NusB is a bacterial transcription antitermination protein. The site considered here lay mostly on its helices, where aromatic and aliphatic side chains sat beside charged ones of both signs.

Target sequence: MRKVGIKSRRKARQLALEVAYRLDLLSEEVNSTCQDVLSREECDNMCREFLTVIITSLEQHIDKIDELIKDSLVNWDFDRLSYIERAIMRIAVAELLGAADVPYKVTLSEAVELAKTYSTPSAAAFINGILDNIVEKLGIKKE

The binder was a nanobody with this starting sequence: DVQLQASGGGSVQAGGSLRLSCVASQNIDSFVDTGWYRQVPGSQRERVALIIFGRIFYAGSVEGRFTISRDNAKNSIYLQMNNLKPEDSAVYYCRADTSFDYWGQGTQVTVSS

Structure prediction before any mutation:
């Protein structure tokens, strides 16, 4: 298996998480937030390209993304999710919709790792369950 | 669970300074979001100063007068408040990571003219 760009794409997801978090918490404008984040971080061309894919998908599909998350919640109010949990799920679903070349298992695994890094093990399990349900709703073939 | 205890409030004359401290019960190294909010009775809590993914954000009303800092070794977040104004009078709350929707007890700051 080729490992080209794995670190670059992982970095892009970390930056996308910050962008999505700040858009939600601070009501910032997407282009200025992306420029700010990129000015502070080393992000090679592959990282920038993948970040652009995620953020473009997020902006383009935000209503569908939030609907998919809401429909997959059980006994939880979408607006009561923590900002970090919502941001992780939003960028993961944006990746599912916008990055056809990435296997869904990679997308889910990376979201779980973000949750372990920036939240809790219980949040990581919660997010994995939500995203797995969304994969099924999107008709993505499980192999 | 992570608990946060704010302290360092008090009464001070306008133009004075105070330093608020917030000590966490656990390690805060991995927290993406730490900071200070304040509330005047009858109003919603407002953002004062945040550290988000290592970047600092200030409310316009305090920029240039307040300085937020974080000391991970002490599990602590600080707010240095200089040139205080009566409008800064409020209960100040610290918060870490929105996954922990717990505000706890704040610390009162009272600025007299």

Numbering runs sequentially along each chain, without an antibody scheme. All structures and binding effects described here, however plausible, were computed and not measured.

At the start, the binder's CDR1 lay against target Tyr21 and Tyr118, while CDR2 stretched from those rings across Leu26 to the charged Arg22, Asp36 and Arg40. Framework Arg47 hydrogen-bonded to the backbone of target Leu25, and CDR3 to target Ser119. Each step altered the baseline, meaning the best design so far. Substituted residues always belong to the binder, and the partners they touch belong to NusB.

The first step changed Phe57 to Tyr in CDR2, where the phenyl ring rested on target Arg22 and Leu26. One would expect this variant to bind more weakly than the baseline. The tyrosine hydrogen-bonded to Arg22 but gave up the packing on both residues. An exposed hydrogen bond competes with water, and this one probably could not repay the lost nonpolar contact.

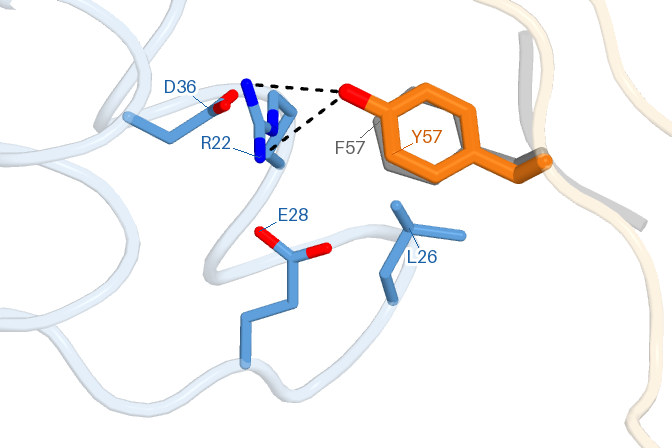
Phe57 to Tyr near target Arg22 and Leu26, with the old side chain gray, the new one orange and target residues blue. Dashes in these pictures mark polar contacts in a single prediction; the text follows the consensus of the predictions, so the two can differ.

The next substitution, also in CDR2, was Arg55 to Tyr. The arginine lay against target Asp36 and Arg40 and formed a salt bridge with Asp36, with the like charges of Arg22 and Arg40 close by. Predicted binding was improved. Tyrosine packed on Arg22, Asp36 and Arg40, and relief from repulsion plausibly outweighed the lost salt bridge. Aromatic rings also sit well against arginine side chains. Tyr55 entered the baseline.

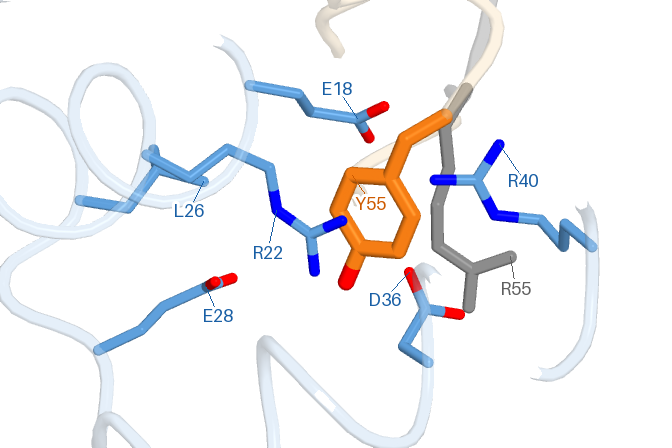
Arg55 to Tyr among target Arg22, Asp36 and Arg40.

Consider next Phe100 to Tyr, at a CDR3 position with no steady target contact. Relative to the baseline, computed affinity was sharply lowered. The tyrosine only grazed target Arg80, while elsewhere some contacts formed and others, including binder Arg47 on target Leu25, disappeared. These changes did not readily explain so large a loss.

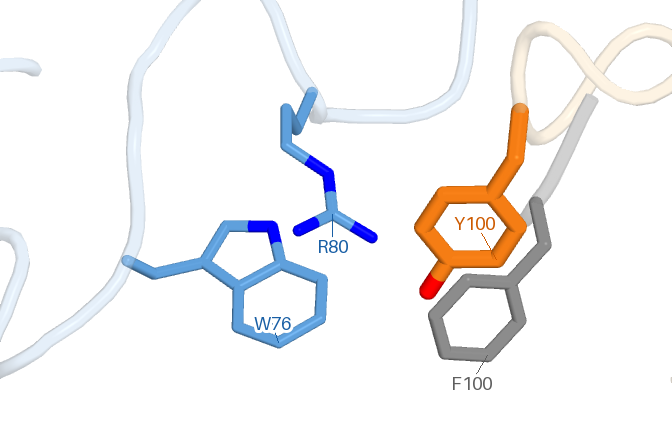
Phe100 to Tyr near target Trp76 and Arg80, with the old binder laid onto the new pose.

Asp97 to Leu replaced a CDR3 residue that hydrogen-bonded to target Tyr21. This form of the binder was predicted to grip the target much less tightly. Leucine packed on Tyr83 instead, and binder Ile52 and Tyr55 both slipped off target Arg22. Leucine cannot accept a hydrogen bond, so the loss of a polar partner for Tyr21 was a likely cause.

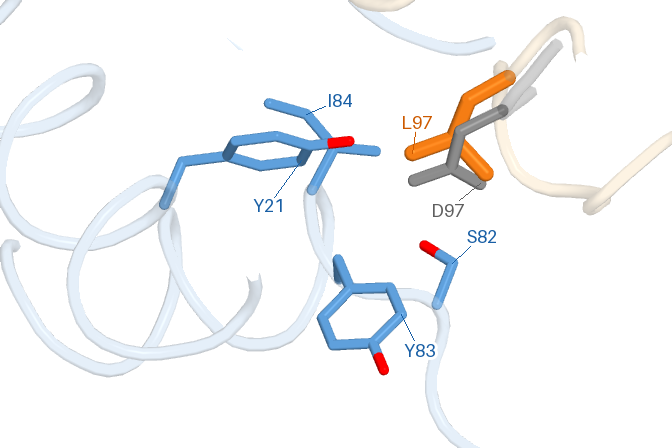
Asp97 to Leu beside target Tyr21 and Tyr83.

In CDR2, Leu50 only brushed target Leu25 and Leu26, and the following step changed it to Gln. One would expect this variant to bind far more weakly than the baseline. Glutamine made the same glancing contacts, so they offered no explanation. Perhaps an amide was poorly suited to these oily surroundings, or leucine helped support the binder's own loop.

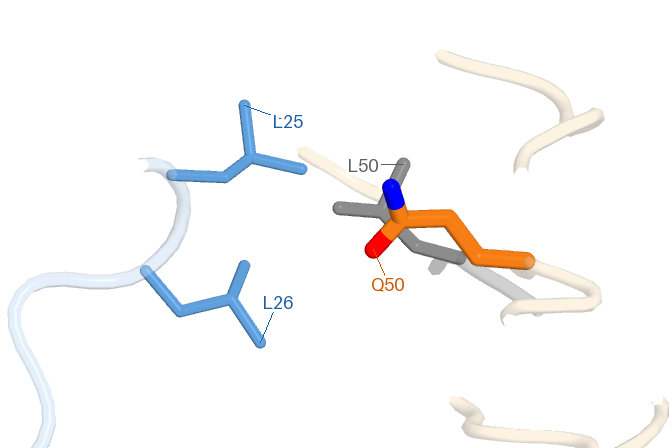
Leu50 to Gln beside target Leu25 and Leu26.

Tyr55 to Gln exchanged the ring lying on target Arg22, Asp36 and Arg40 for a flexible, neutral side chain. Modelled binding was impaired. Glutamine kept only the contact with Arg40, which suggested that neutrality was not enough and that the breadth of the ring mattered too.

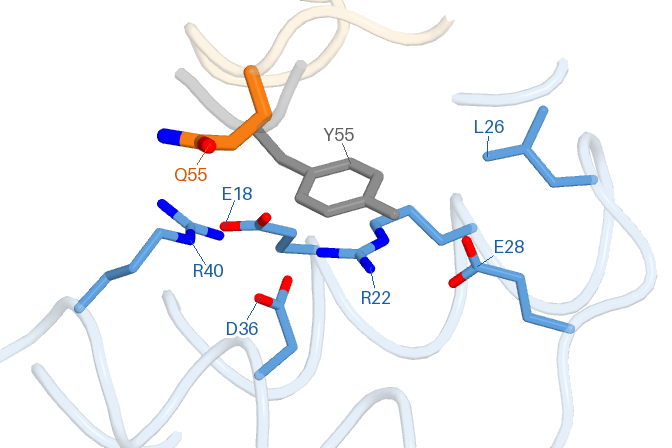
Tyr55 to Gln among target Arg22, Asp36 and Arg40.

Consider a pair of substitutions, Ile28 to Val in CDR1 and Tyr55 to Arg. Ile28 had no steady partner, whereas Tyr55 covered target Arg22, Asp36 and Arg40. Predicted affinity fell far below that of the baseline. Val28 likewise found no partner. Arg55 formed salt bridges with Glu18 and Asp36 but again crowded the positive Arg22 and Arg40. Repulsion was a reasonable suspect, although this step could not separate the two substitutions.

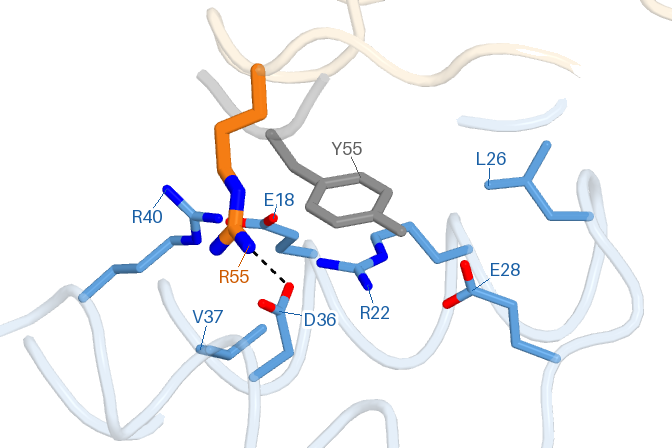
Tyr55 to Arg among target Glu18, Arg22, Asp36 and Arg40.

Thr98 to Val and Ser99 to Pro were then made together in CDR3. Both original residues lightly touched target Ser82, and Ser99 also skimmed Glu85, Ser119 and Thr120. The doubly substituted binder was predicted to grip more tightly. Val98 packed on Tyr21, Ile84 and Tyr118, Pro99 on Tyr118 and Ser119, and the neighboring binder Phe100 now reached target Thr120.

Valine resembles threonine with a methyl in place of the hydroxyl, a good match for a hydrophobic patch, and proline restricts the backbone. Better burial and a stiffer loop may both have helped, but neither substitution could be credited alone. Both joined Tyr55 in the baseline.

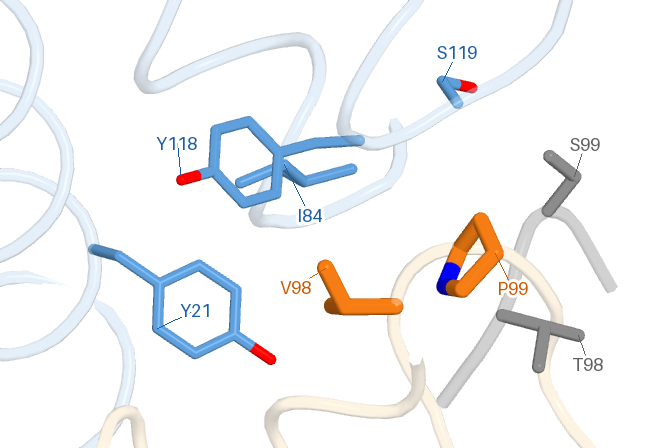
Thr98 to Val and Ser99 to Pro near target Tyr21, Ile84, Tyr118 and Ser119, with the old binder laid onto the new pose.

Phe53 to Val shortened a CDR2 side chain that lay against target Glu18, Tyr21 and Tyr118, at a position whose backbone hydrogen-bonded to Arg40. One would expect this variant to bind much more weakly. It could not be placed reliably on the target, so no new contacts could be assigned. Valine was presumably too small to fill the space beside the target tyrosines, which pointed to the ring as an anchor.

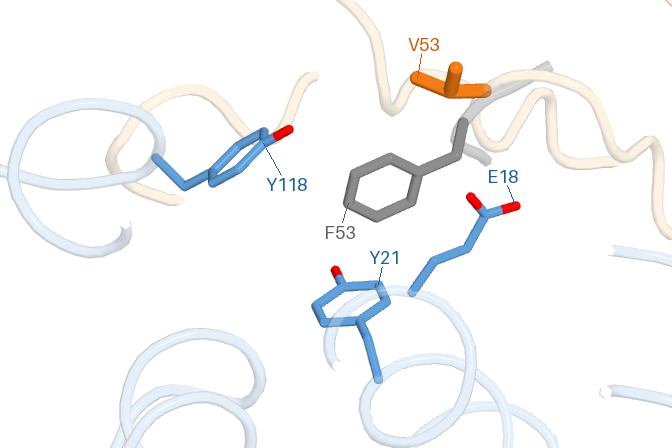
Phe53 to Val near target Glu18, Tyr21 and Tyr118, with the variant laid onto the earlier design's pose.

Leu50 to Phe put a larger hydrophobic residue at the position that skirted target Leu25 and Leu26. Predicted binding was severely impaired. The ring did pack on Leu26, but the binder shifted, losing the backbone hydrogen bond from its Phe53 to target Arg40 and the contact of its Tyr55 with target Arg22. Taken with the glutamine result, this suggested that position 50 needed leucine's shape as well as its nonpolar character.

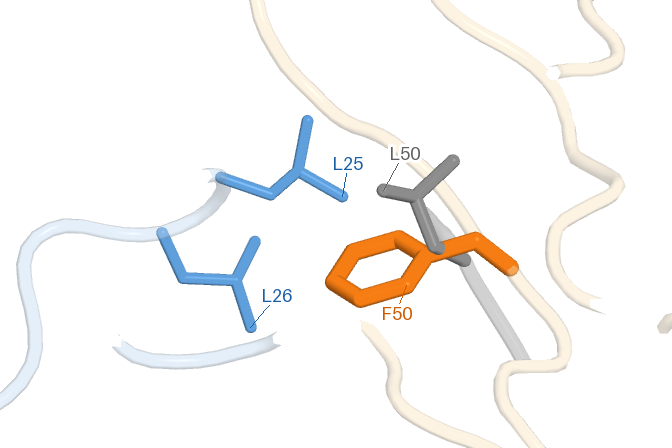
Leu50 to Phe beside target Leu25 and Leu26.

Consider now Tyr55 to Ser. In this baseline the tyrosine packed on target Arg22 and Asp36 and hydrogen-bonded to Glu28. Computed affinity was lowered. Serine made hydrogen bonds to Arg22 and Asp36, but these apparently did not replace the surface the ring had covered or its link to Glu28.

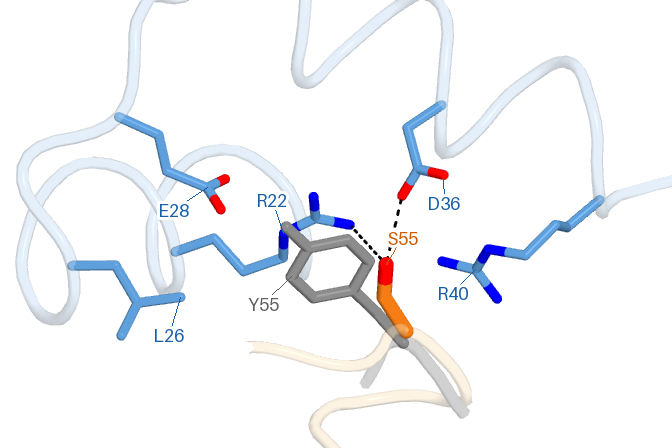
Tyr55 to Ser among target Arg22, Glu28 and Asp36.

Asp33 to Thr altered a CDR1 residue that both packed against target Tyr21 and hydrogen-bonded to it. The threonine form was predicted to grip far less tightly. It retained a hydrogen bond to Tyr21 but packed on Leu25 instead, and the binder moved, loosening CDR2 contacts with target Arg22 and Arg40. Aspartate's charge or geometry may have held the binder in register in a way that a hydroxyl could not.

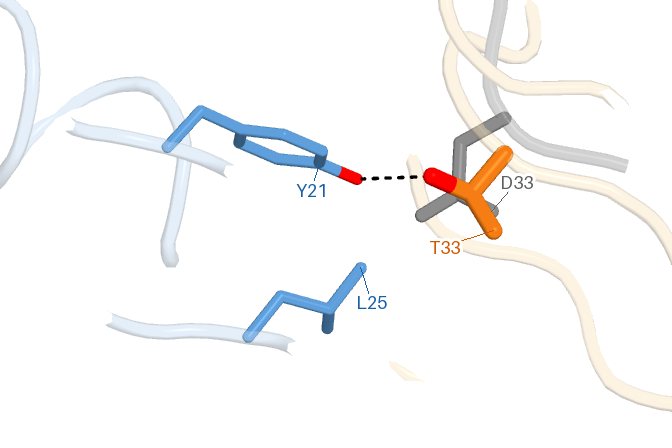
Asp33 to Thr beside target Tyr21 and Leu25.

Tyr55 to Arg was then tried alone, removing the ring's contacts with target Arg22, Glu28 and Asp36. One would expect this variant to bind far more weakly than the baseline. The salt bridge with Asp36 returned, and so did the close approach to Arg22 and Arg40. With no accompanying substitution, the predicted loss could be assigned to position 55, probably through repulsion and the missing ring.

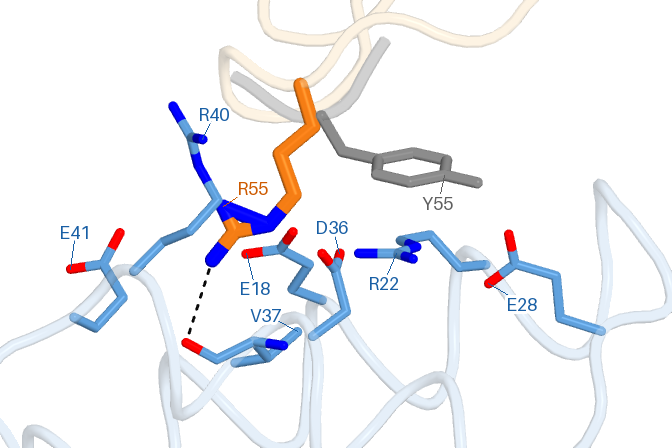
Tyr55 to Arg among target Arg22, Glu28, Asp36 and Arg40.

Tyr55 to Asp brought the opposite charge to the place where tyrosine met target Arg22, Glu28 and Asp36. Modelled binding was greatly impaired. Aspartate formed salt bridges with Arg22 and Arg40 but sat near the negative Glu18 and Asp36, and binder Phe53 lost its backbone bond to target Arg40. In so mixed a patch, either charge seemed to meet repulsion along with attraction.

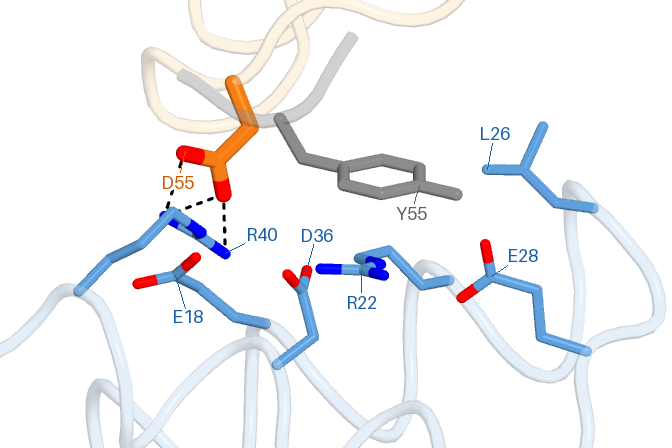
Tyr55 to Asp among target Glu18, Arg22, Asp36 and Arg40.

Consider Phe57 to Tyr again, in a baseline where the ring packed only on target Leu26. Predicted affinity was neither appreciably raised nor lowered, and Phe57 was kept. This time tyrosine preserved the Leu26 contact. The contrast with the first step suggested that the hydroxyl was tolerated as long as the ring's packing survived.

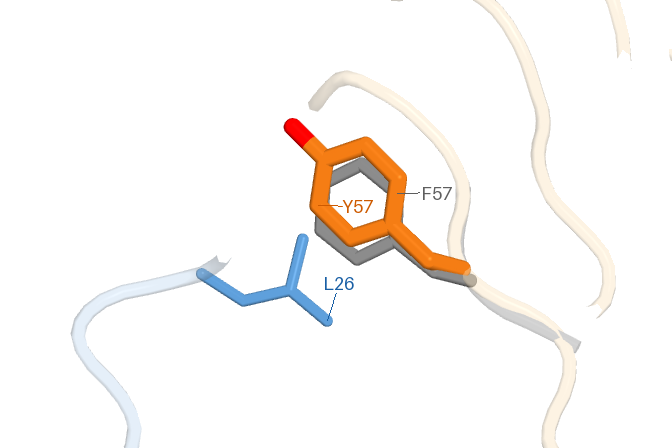
Phe57 to Tyr beside target Leu26.

Tyr55 to Ala was combined with Pro99 to Ile. The tyrosine had engaged target Arg22, Glu28 and Asp36, and the proline Tyr118 and Ser119. This form was predicted to grip much less tightly. The binder shifted, Ala55 touched only Arg40, and Ile99 had no steady partner. Binder Val98 also left target Tyr21 and Ile84. Both CDR2 and CDR3 thus lost packing, and the cost could not be divided between the substitutions.

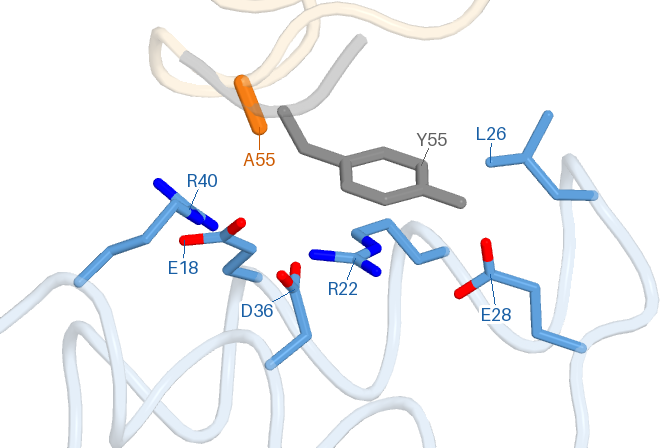
Tyr55 to Ala among target Arg22, Glu28, Asp36 and Arg40.

Another step paired Tyr55 to Arg with Pro99 to Ser, replacing the same ring beside target Arg22 and the same proline on target Tyr118. One would expect far weaker binding than with the baseline. Arg55 again sat near the target arginines, while Ser99 hydrogen-bonded to Glu85 and packed on Thr120. Arg55 alone had already caused a large predicted loss, leaving serine's share unclear. Still, binder Val98 left target Tyr21 and Ile84 in both variants that replaced Pro99, hinting that proline positioned its neighbor.

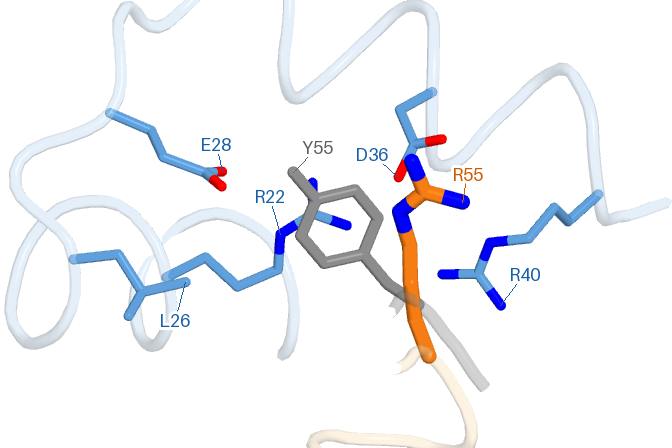
Tyr55 to Arg among target Arg22, Asp36 and Arg40.

Phe53 to Trp enlarged the CDR2 ring resting on target Glu18, Tyr21 and Tyr118. Predicted binding was improved. Tryptophan kept those contacts and the backbone hydrogen bond to Arg40, and it also reached Leu17. The broader indole probably filled the site more completely, in keeping with the poor showing of the small valine. Trp53 entered the baseline.

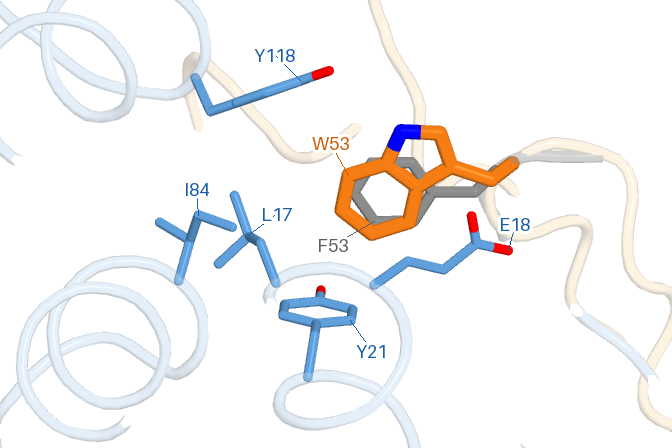
Phe53 to Trp against target Leu17, Glu18, Tyr21 and Tyr118.

That design was the best overall, carrying Phe53 to Trp, Arg55 to Tyr, Thr98 to Val and Ser99 to Pro. It was predicted to bind far better than the starting nanobody, and its interface was modelled with confidence.

Final sequence: DVQLQASGGGSVQAGGSLRLSCVASQNIDSFVDTGWYRQVPGSQRERVALIIWGYIFYAGSVEGRFTISRDNAKNSIYLQMNNLKPEDSAVYYCRADVPFDYWGQGTQVTVSS

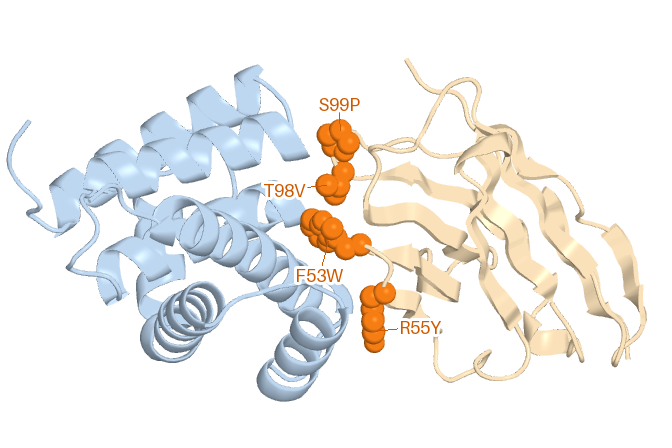
The whole final complex, with the target pale blue, the binder pale orange and side chains that differ from the start as orange spheres.

The predictions favored a binder that enclosed target Tyr21 and Tyr118, with a large aromatic residue at binder position 53 and the compact, nonpolar Val98 and Pro99 pair in CDR3. Against the mixed charges around target Arg22 and Asp36, they favored a neutral ring, tyrosine, at position 55. Target Leu26 was covered by binder Ile52 and an aromatic residue at 57, and target Leu25 was held by framework Arg47. Binder Asp33 and Asp97, both seen hydrogen-bonding to target Tyr21, were best retained, as were Leu50 and Phe100 despite their modest contacts.

The predictions disfavored either charge at position 55, smaller side chains at 53 or 55, a polar or bulkier residue at 50, and an added hydroxyl at 100. At this site, a new hydrogen bond or salt bridge was generally not expected to make up for lost packing.